# Editing a minibinder against Drosophila CG2811

The target is the putative gamma-glutamylcyclotransferase CG2811 from Drosophila melanogaster.

Target sequence: MAEKLRMAARVFVYGTLKRGEPNHHWLTKKENGQARFLGRGKTETKFPLVVGTRYNIPFLLARPGEGNHIEGEVYEVDETMLSKLDILEDYPDYYDREQQTILMEQNETIQCWLYLIRNFPDKMLAKELLISYHNTPERPYNEKSVRTVSARDDLSY

Starting minibinder: VAKSREEREAEIARVAEERGPGLSARYLLAMAEAKSPEERREAFRRMLEKAGLPPEEYEDLLEQ

The predicted pose of the binder on its target:
Amino acid sequence: MAEKLRMAARVFVYGTLKRGEPNHHWLTKKENGQARFLGRGKTETKFPLVVGTRYNIPFLLARPGEGNHIEGEVYEVDETMLSKLDILEDYPDYYDREQQTILMEQNETIQCWLYLIRNFPDKMLAKELLISYHNTPERPYNEKSVRTVSARDDLSY
Amino acid sequence: VAKSREEREAEIARVAEERGPGLSARYLLAMAEAKSPEERREAFRRMLEKAGLPPEEYEDLLEQ
């Protein structure tokens, strides 16, 4: 009974977890719990969304009021899925999360968790400030490098 | 002799794949910002700890 009520946690995703993006499968794997797509929306507060590495990895920076209203997707998730997302985002050691107001396409507003980084190199703010993240042919998300964590792979360049 | 260099690199890759993209992103960003060999070693050590790998068994990979 209590678990059904906690299945109503909402998460806003703006990066590789979106439908058609490289990591969306984490939301659909049954062993990760349940995620139900609620719709598209954008952040009511402006944030800087940047690509922070040569691997086309998106970062949402905790500088509210700067950047753009960020486009993304809202999912309703159970506690199992929220716990998995926390692991995937290395929360709270690297990414943090906070409740933010999302304006849905149908003009309703809802409160959602979103993941962002609070401690980041200042030079990231000099990068292009995005409205929406996409994996593109010109700068593809490098799943192999992101999924292969080896000092040799990254240090030999 | 324990594991070879290749076996240890493969284990890191396997664990990173199981943990998801956040571990890799944190490590790669920390390495990009490191200003000294000591900071590079610390970034690698922290990545190993988060991956559940004993740093003392893997950290010499950074030297090669």

Every structure and outcome here comes from a computer prediction, not a laboratory measurement.

1. What happens when the binder's second helix takes four edits: Pro21 to Leu, Gly22 to Tyr, Arg26 to His and Leu28 to Trp? Computed binding goes down. Neither the starting design nor this mutant can be placed reliably on the target, so contacts cannot explain the drop. The starting design remains the parent, the best design so far, on which the next mutant is built.

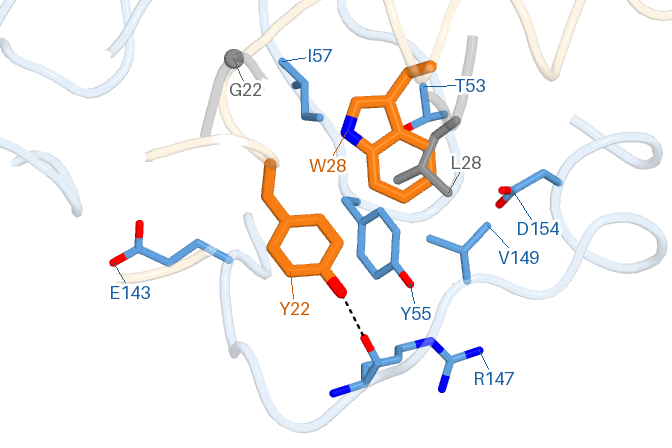
Binder edits Leu28 to Trp and Gly22 to Tyr, with old side chains in gray, new ones in orange, and target residues including Tyr55, Ile57 and Asp154 in blue. Dashes in these pictures mark polar contacts in a single prediction; the discussion ignores those that don't recur across predictions.

2. Does reversing a charge in the first helix, Glu9 to Arg, make a difference? Computed binding holds about level. The new arginine lies against the target's Ser150, whereas the parent has no dependable placement, but that contact brings no clear advantage and the parent stays.

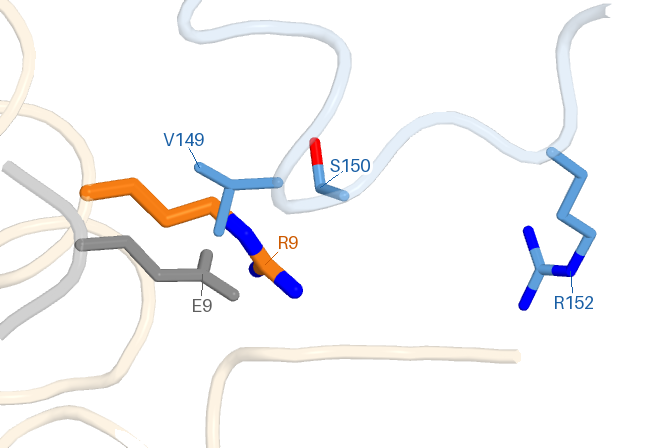
Glu9 to Arg, with the target's Val149, Ser150 and Arg152.

3. How about Arg5 to Asn in the first helix, with Met47 to Glu in the third? The pair sends computed binding down. Both edits make the binder more negative and one removes a hydrophobic side chain, but without a trustworthy picture of either complex, the cause stays open.

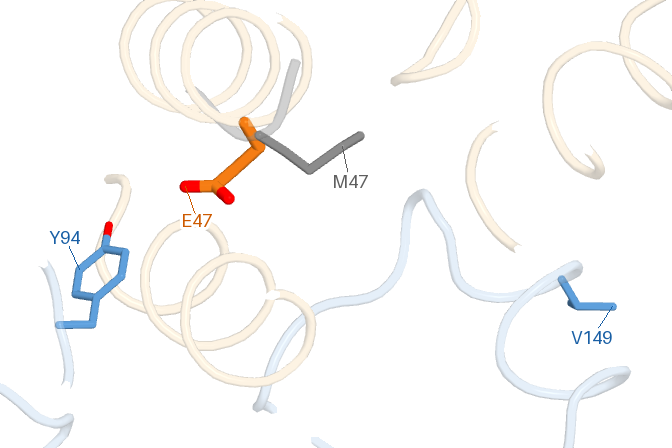
Met47 to Glu, with the target's Tyr94 and Val149.

4. What comes of one edit in each helix: Ala16 to Arg, Leu29 to His, Lys50 to Arg and Glu63 to Asp? Computed binding falls, and the edits are dropped. The binder's position is uncertain both before and after, so no particular contact or edit can be blamed.

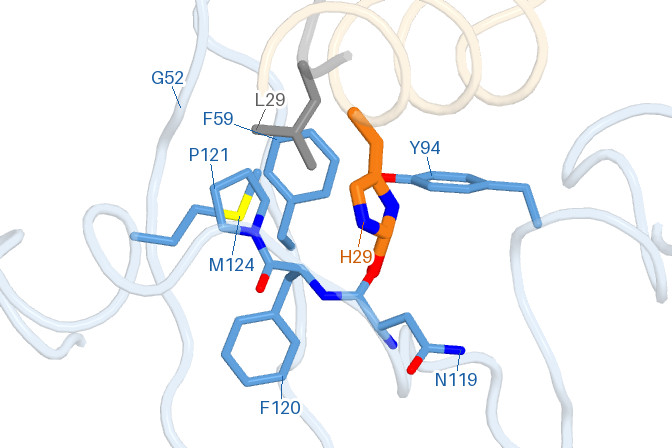
Leu29 to His, with target residues including Phe59, Tyr94, Pro121 and Met124.

5. What if Glu9 to Arg joins two edits in the second helix, Ser24 to Thr and Leu29 to Met? Computed binding goes up slightly, and this mutant becomes the parent. The binder now has a definite placement, with its Met29 against the target's Phe59, Pro121 and Met124, a hydrophobic patch that plausibly suits a flexible, nonpolar side chain. Thr24 grazes the target's Ile57, Ser145 and Val146, and Arg9 just reaches the target's Ser150. Since Arg9 alone changes little, the gain probably involves one or both of the other edits.

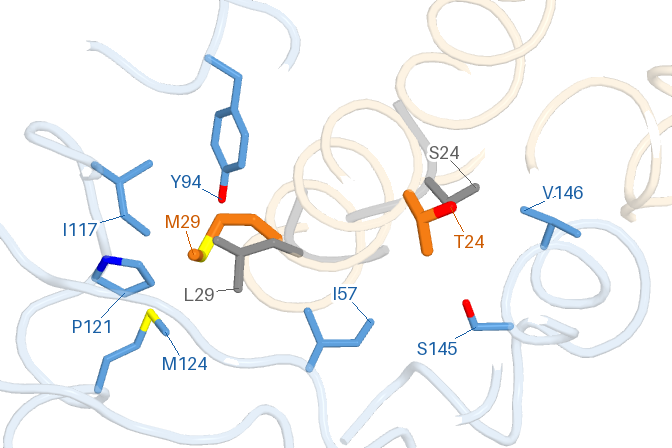
Leu29 to Met and Ser24 to Thr, with target residues including Ile57, Pro121, Met124 and Val146.

6. How does the new parent respond to Ala13 to Leu, Leu23 to Ala and Lys50 to Arg? Computed binding is about unchanged, and the parent stays. In the parent, Ala13 brushes the target's Val146, Leu23 brushes the target's Leu88 and Asp90, and Lys50, on the third helix, forms salt bridges with the target's Asp90 and Asp93. The mutant's placement is uncertain, so contacts do not explain the tie.

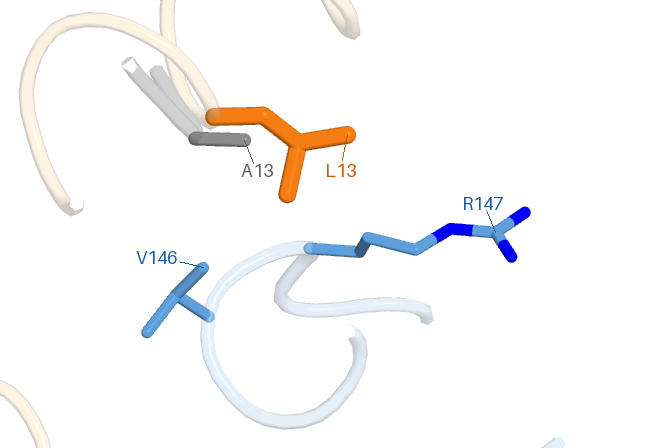
Ala13 to Leu, with the target's Val146 and Arg147.

7. Do four modest edits matter: Thr24 to Ser, Ala25 to Ser, Lys50 to Arg and Glu63 to Asp? Together they take computed binding down. The parent's Ala25, on the second helix, rests on the target's Phe59, while binder residues Thr24 and Glu63 make only glancing contacts. The mutant has no reliable placement. A polar hydroxyl at position 25 may suit the aromatic ring less well than a methyl does, though that edit is not tested alone.

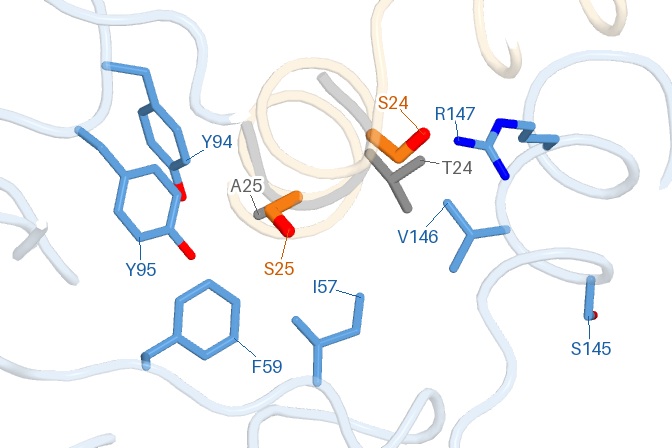
Ala25 to Ser and Thr24 to Ser, with target residues including Ile57, Phe59, Tyr94 and Val146.

8. What follows from Arg9 to Ser, Ala16 to Tyr, Gly20 to Trp and Leu28 to Ile? Computed binding drops, and the binder's position becomes unclear. In the parent, Ala16 sits against the target's Val146, Gly20 in a loop skims the target's Leu88, and Leu28 meets the target's Tyr55, Ser145 and Leu155. Two large rings replacing tiny residues could crowd the interface, and isoleucine branches closer to the backbone than leucine, but these effects cannot be separated.

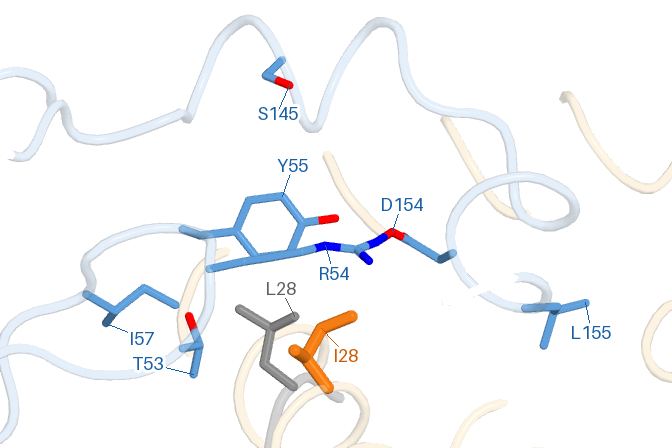
Leu28 to Ile, with target residues including Tyr55, Ser145 and Leu155.

9. What does Ala10 to Glu, in the first helix, do by itself? It nudges computed binding up, and the edit is carried forward. The alanine has no consistent contact with the target, while the longer glutamate just reaches the target's Arg147. Attraction between opposite charges is a reasonable explanation for the small gain.

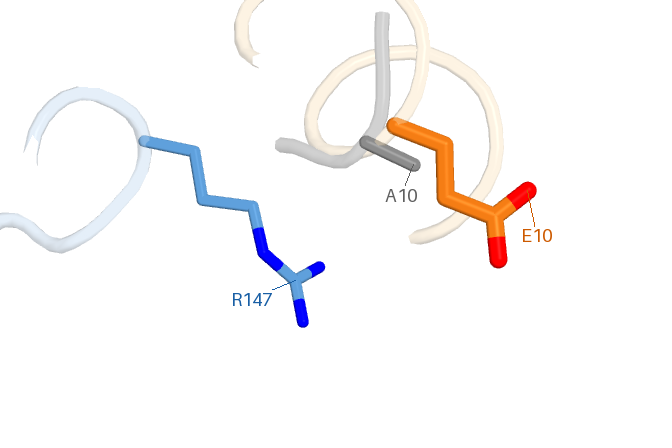
Ala10 to Glu, with the target's Arg147.

10. What happens when two charged side chains are trimmed, Glu18 to Ala and Arg26 to Ala? Computed binding rises, making this the new parent. Position 18, in the first helix, stays in light contact with the target's Trp26 and Lys84. Position 26, in the second, gives up a salt bridge to the target's Asp90 but still rests on its Tyr94. The binder shifts: Ala25 gains packing against the target's Ile57, Lys50 against the target's Asp93, and Arg40 no longer sits close to the like charge of the target's Arg152. The better overall fit seems to outweigh the lost salt bridge, though neither edit can claim it alone.

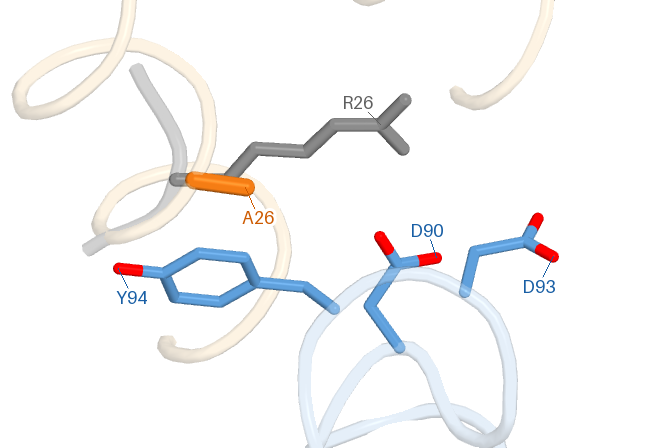
Arg26 to Ala, with the target's Asp90, Asp93 and Tyr94.

11. How do Gly22 to Tyr, Arg40 to Thr and Lys50 to Arg fare? Computed binding goes down sharply, and the mutant cannot be placed with confidence. The parent's Gly22, early in the second helix, makes a hydrogen bond from its own backbone to that of the target's Leu88. Such a close approach probably leaves little room for a tyrosine ring. The two third-helix edits may contribute too, especially at the salt-bridging position 50.

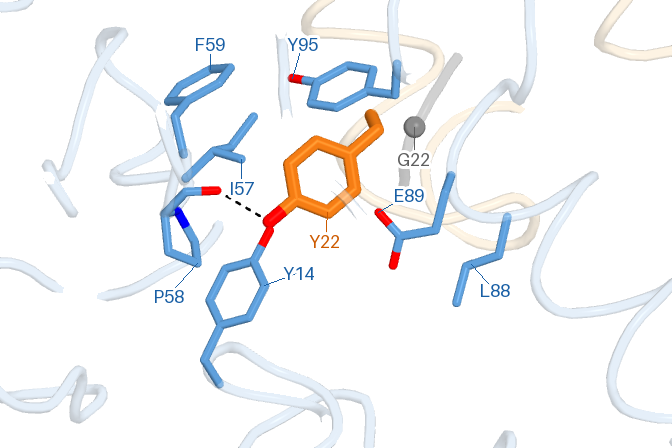
Gly22 to Tyr, with target residues including Ile57, Leu88, Glu89 and Tyr95.

12. And Lys50 to Arg on its own? Computed binding goes down, so lysine stays. Arginine keeps the salt bridges to the target's Asp90 and Asp93, but no longer packs against Asp90, and the binder shifts. Its first helix gains contacts with the target's Lys144, Arg147 and Thr148. Meanwhile Ala25 and Leu28 lose their packing on the target's Ile57 and Tyr55, respectively, and Glu33 loses a salt bridge to the target's Lys123. The bulkier group apparently seats this parent less well despite its matching charge.

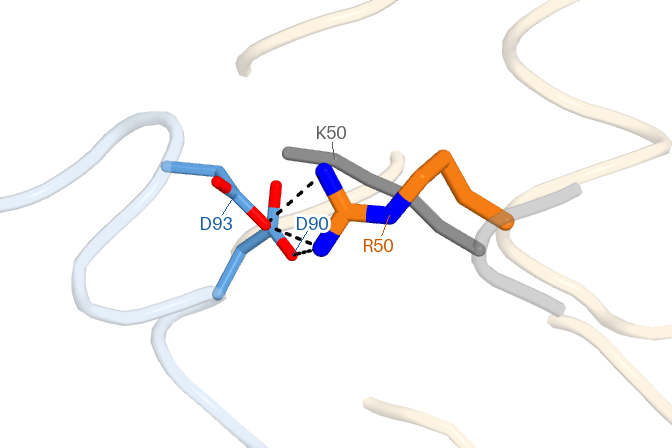
Lys50 to Arg, with the target's Asp90 and Asp93.

13. What is the effect of three arginines: Ala18 to Arg, Ala25 to Arg and Lys50 to Arg? Computed binding falls steeply, with no dependable arrangement of the complex. The parent's Ala25 is tucked against the target's Ile57 and Phe59, where a long, charged side chain would likely fit poorly. That may add to the cost of Arg50, although a role for Arg18 cannot be excluded.

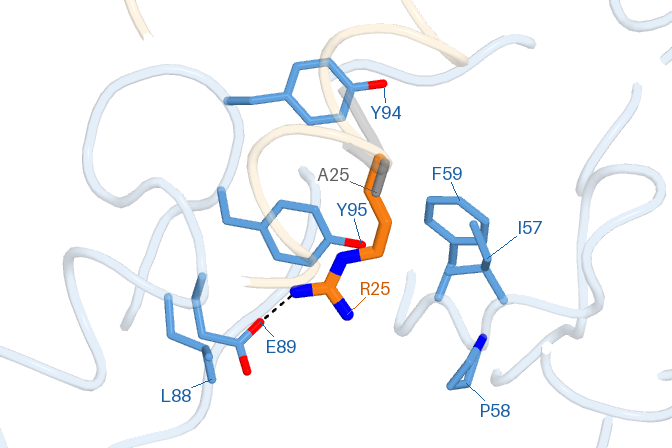
Ala25 to Arg, with target residues including Ile57, Phe59 and Tyr94.

14. Where do Thr24 to Ile, Met31 to Val and Lys50 to Asn lead? Computed binding goes far down, and the placement becomes uncertain. On the parent's second helix, Thr24 only skims the target's Ser145, Val146 and Val149, and Met31 the target's Asp154. The clearest chemical loss is at position 50, where a short, neutral asparagine cannot form salt bridges. Isoleucine and valine may also fit badly, so the blame may be shared.

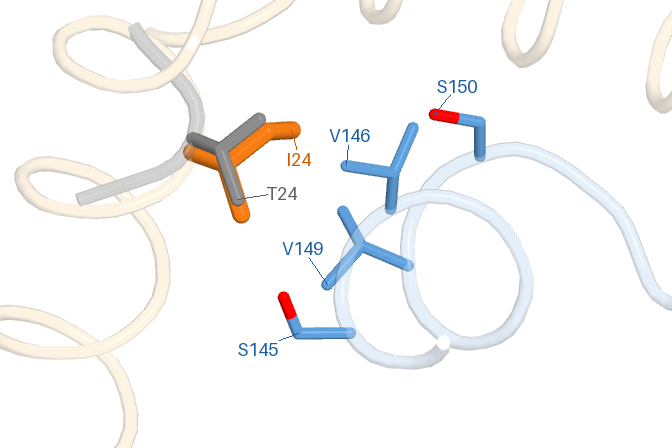
Thr24 to Ile, with the target's Ser145, Val146, Val149 and Ser150.

15. What about Val15 to Ala, Tyr27 to Phe, Lys35 to Glu and Glu63 to Asp? Computed binding goes up, and all four edits pass into the parent. Only position 27, on the second helix, touches the target consistently: tyrosine grazes the target's Val149, while phenylalanine, lacking the hydroxyl, packs against it. Elsewhere Thr24 settles on the target's Val146, Ala32 meets the target's Tyr157, and Arg46 forms a salt bridge with the target's Asp93, though Glu33 loses its bridge to the target's Lys123. Phe27 is a plausible contributor, but the other edits could act indirectly.

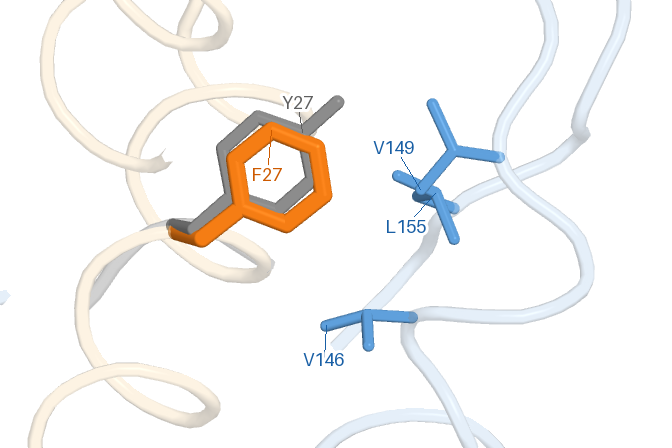
Tyr27 to Phe, with the target's Val146, Val149 and Leu155.

16. Does Leu28 to His, in the second helix, change things? Computed binding barely moves, and leucine is retained. Leucine packs against the target's Tyr55 and Ser145. Histidine packs against the target's Thr53, Tyr55 and Asp154 and hydrogen-bonds to Asp154, with a backbone hydrogen bond to the target's Tyr157 as well. The first helix also gains contacts, but binder residues Thr24 and Glu33 lose packing and Arg46 loses its salt bridge. The gains and losses appear to cancel.

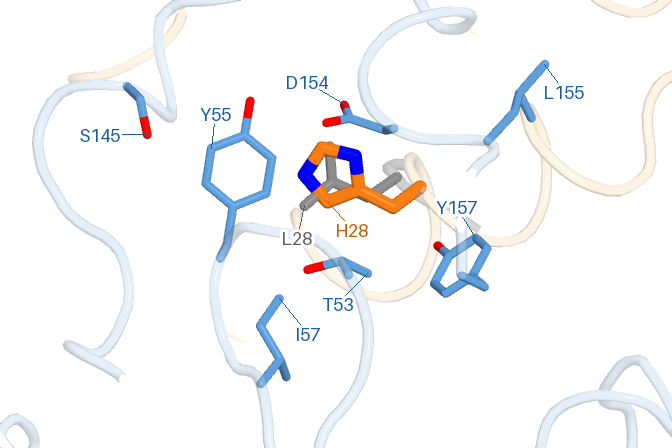
Leu28 to His, with target residues including Thr53, Tyr55, Asp154 and Tyr157.

17. How does Met31 to Ile combine with Lys50 to Arg? The result is a large drop in computed binding. Met31 brushes the target's Ser150 and Leu155, whereas isoleucine rests on its Val149, and Arg50 keeps both salt bridges. The binder's Pro37 gains contact with the target's Tyr157, but Arg19 loses its hydrogen bond and packing with the target's Ile87, and Met29 its packing on the target's Pro121. Those losses may matter, though the contacts do not fully explain a drop this large.

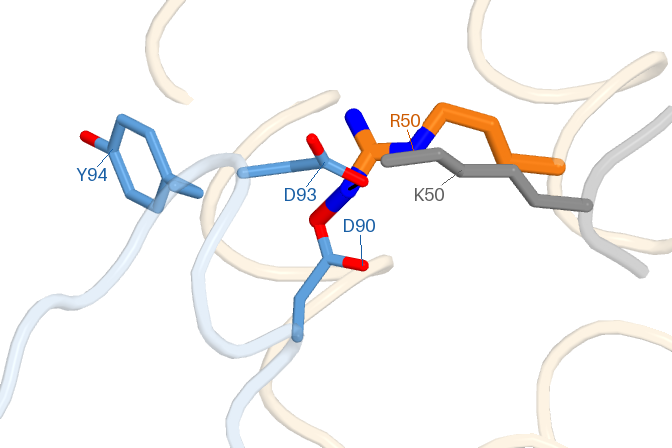
Lys50 to Arg, with the target's Asp90, Asp93 and Tyr94.

18. What does the single edit Met29 to Arg do? Computed binding goes down a long way. From the second helix, the parent's methionine nestles among the target's Phe59, Tyr94, Pro121, Met124 and Tyr157. With arginine, the binder has no reliable placement. The likely reason is the cost of burying a charge in a largely hydrophobic pocket.

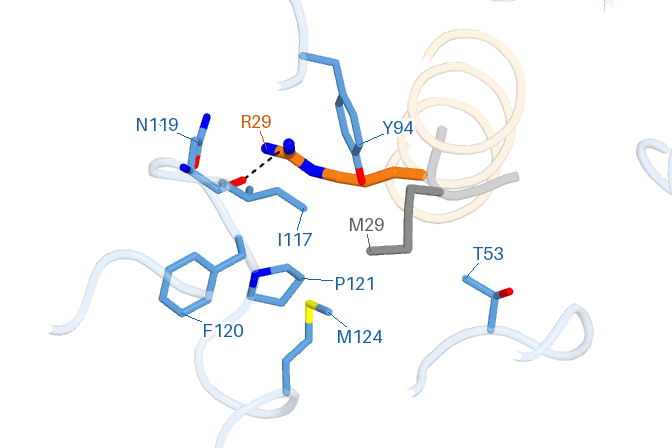
Met29 to Arg, with target residues including Tyr94, Phe120, Pro121 and Met124.

The best design overall is mutant 15, whose computed binding is far above that of the start, with moderate confidence in the predicted interface. It carries Glu9 to Arg, Ala10 to Glu, Val15 to Ala, Glu18 to Ala, Ser24 to Thr, Arg26 to Ala, Tyr27 to Phe, Leu29 to Met, Lys35 to Glu and Glu63 to Asp.

Final sequence: VAKSREERREEIARAAEARGPGLTAAFLMAMAEAESPEERREAFRRMLEKAGLPPEEYEDLLDQ

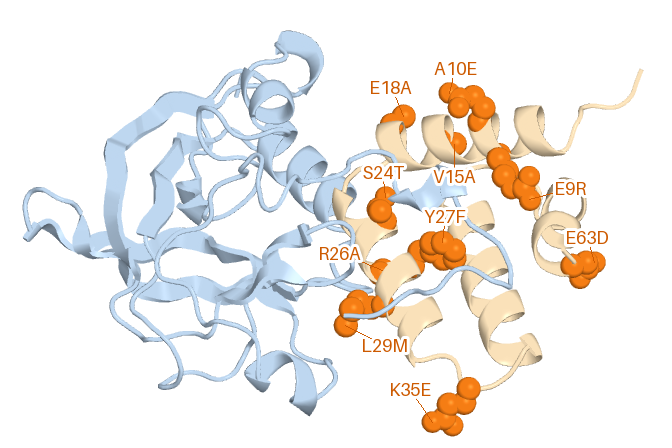
The final complex, with the target in pale blue, the binder in pale orange, and side chains that differ from the start as orange spheres.

What does this target want from a binder? The predictions favor a closely fitting, mostly nonpolar second helix. Its small residues allow a near approach: Gly22 hydrogen-bonds to the backbone of the target's Leu88, Ala25 lies against the target's Ile57, Phe59 and Tyr94, and Ala26 shares that tyrosine. Larger hydrophobic residues fill out the fit, with Met29 in the pocket around the target's Phe59, Pro121 and Met124, and Phe27 on the target's Val149. Binder position 28, beside the target's Tyr55, takes leucine or histidine about equally well.

Around that helix, the predictions favor complementary charges. The binder's Lys50, Arg46 and Arg19 engage the acidic patch formed by the target's Asp90 and Asp93, and its Glu10 pairs with the target's Arg147. Further packing comes from binder Ala16 and Thr24 on the target's Val146, and binder Phe44 on the target's Val149.

The clearest things to avoid are arginine at binder position 29 and, less severely, arginine in place of Lys50. Mutants with several edits also suggest avoiding bulk at position 22, polar or large side chains at 25, and loss of the positive charge at 50. Throughout, the predictions favor the fit of the whole interface over any one added hydrogen bond or salt bridge.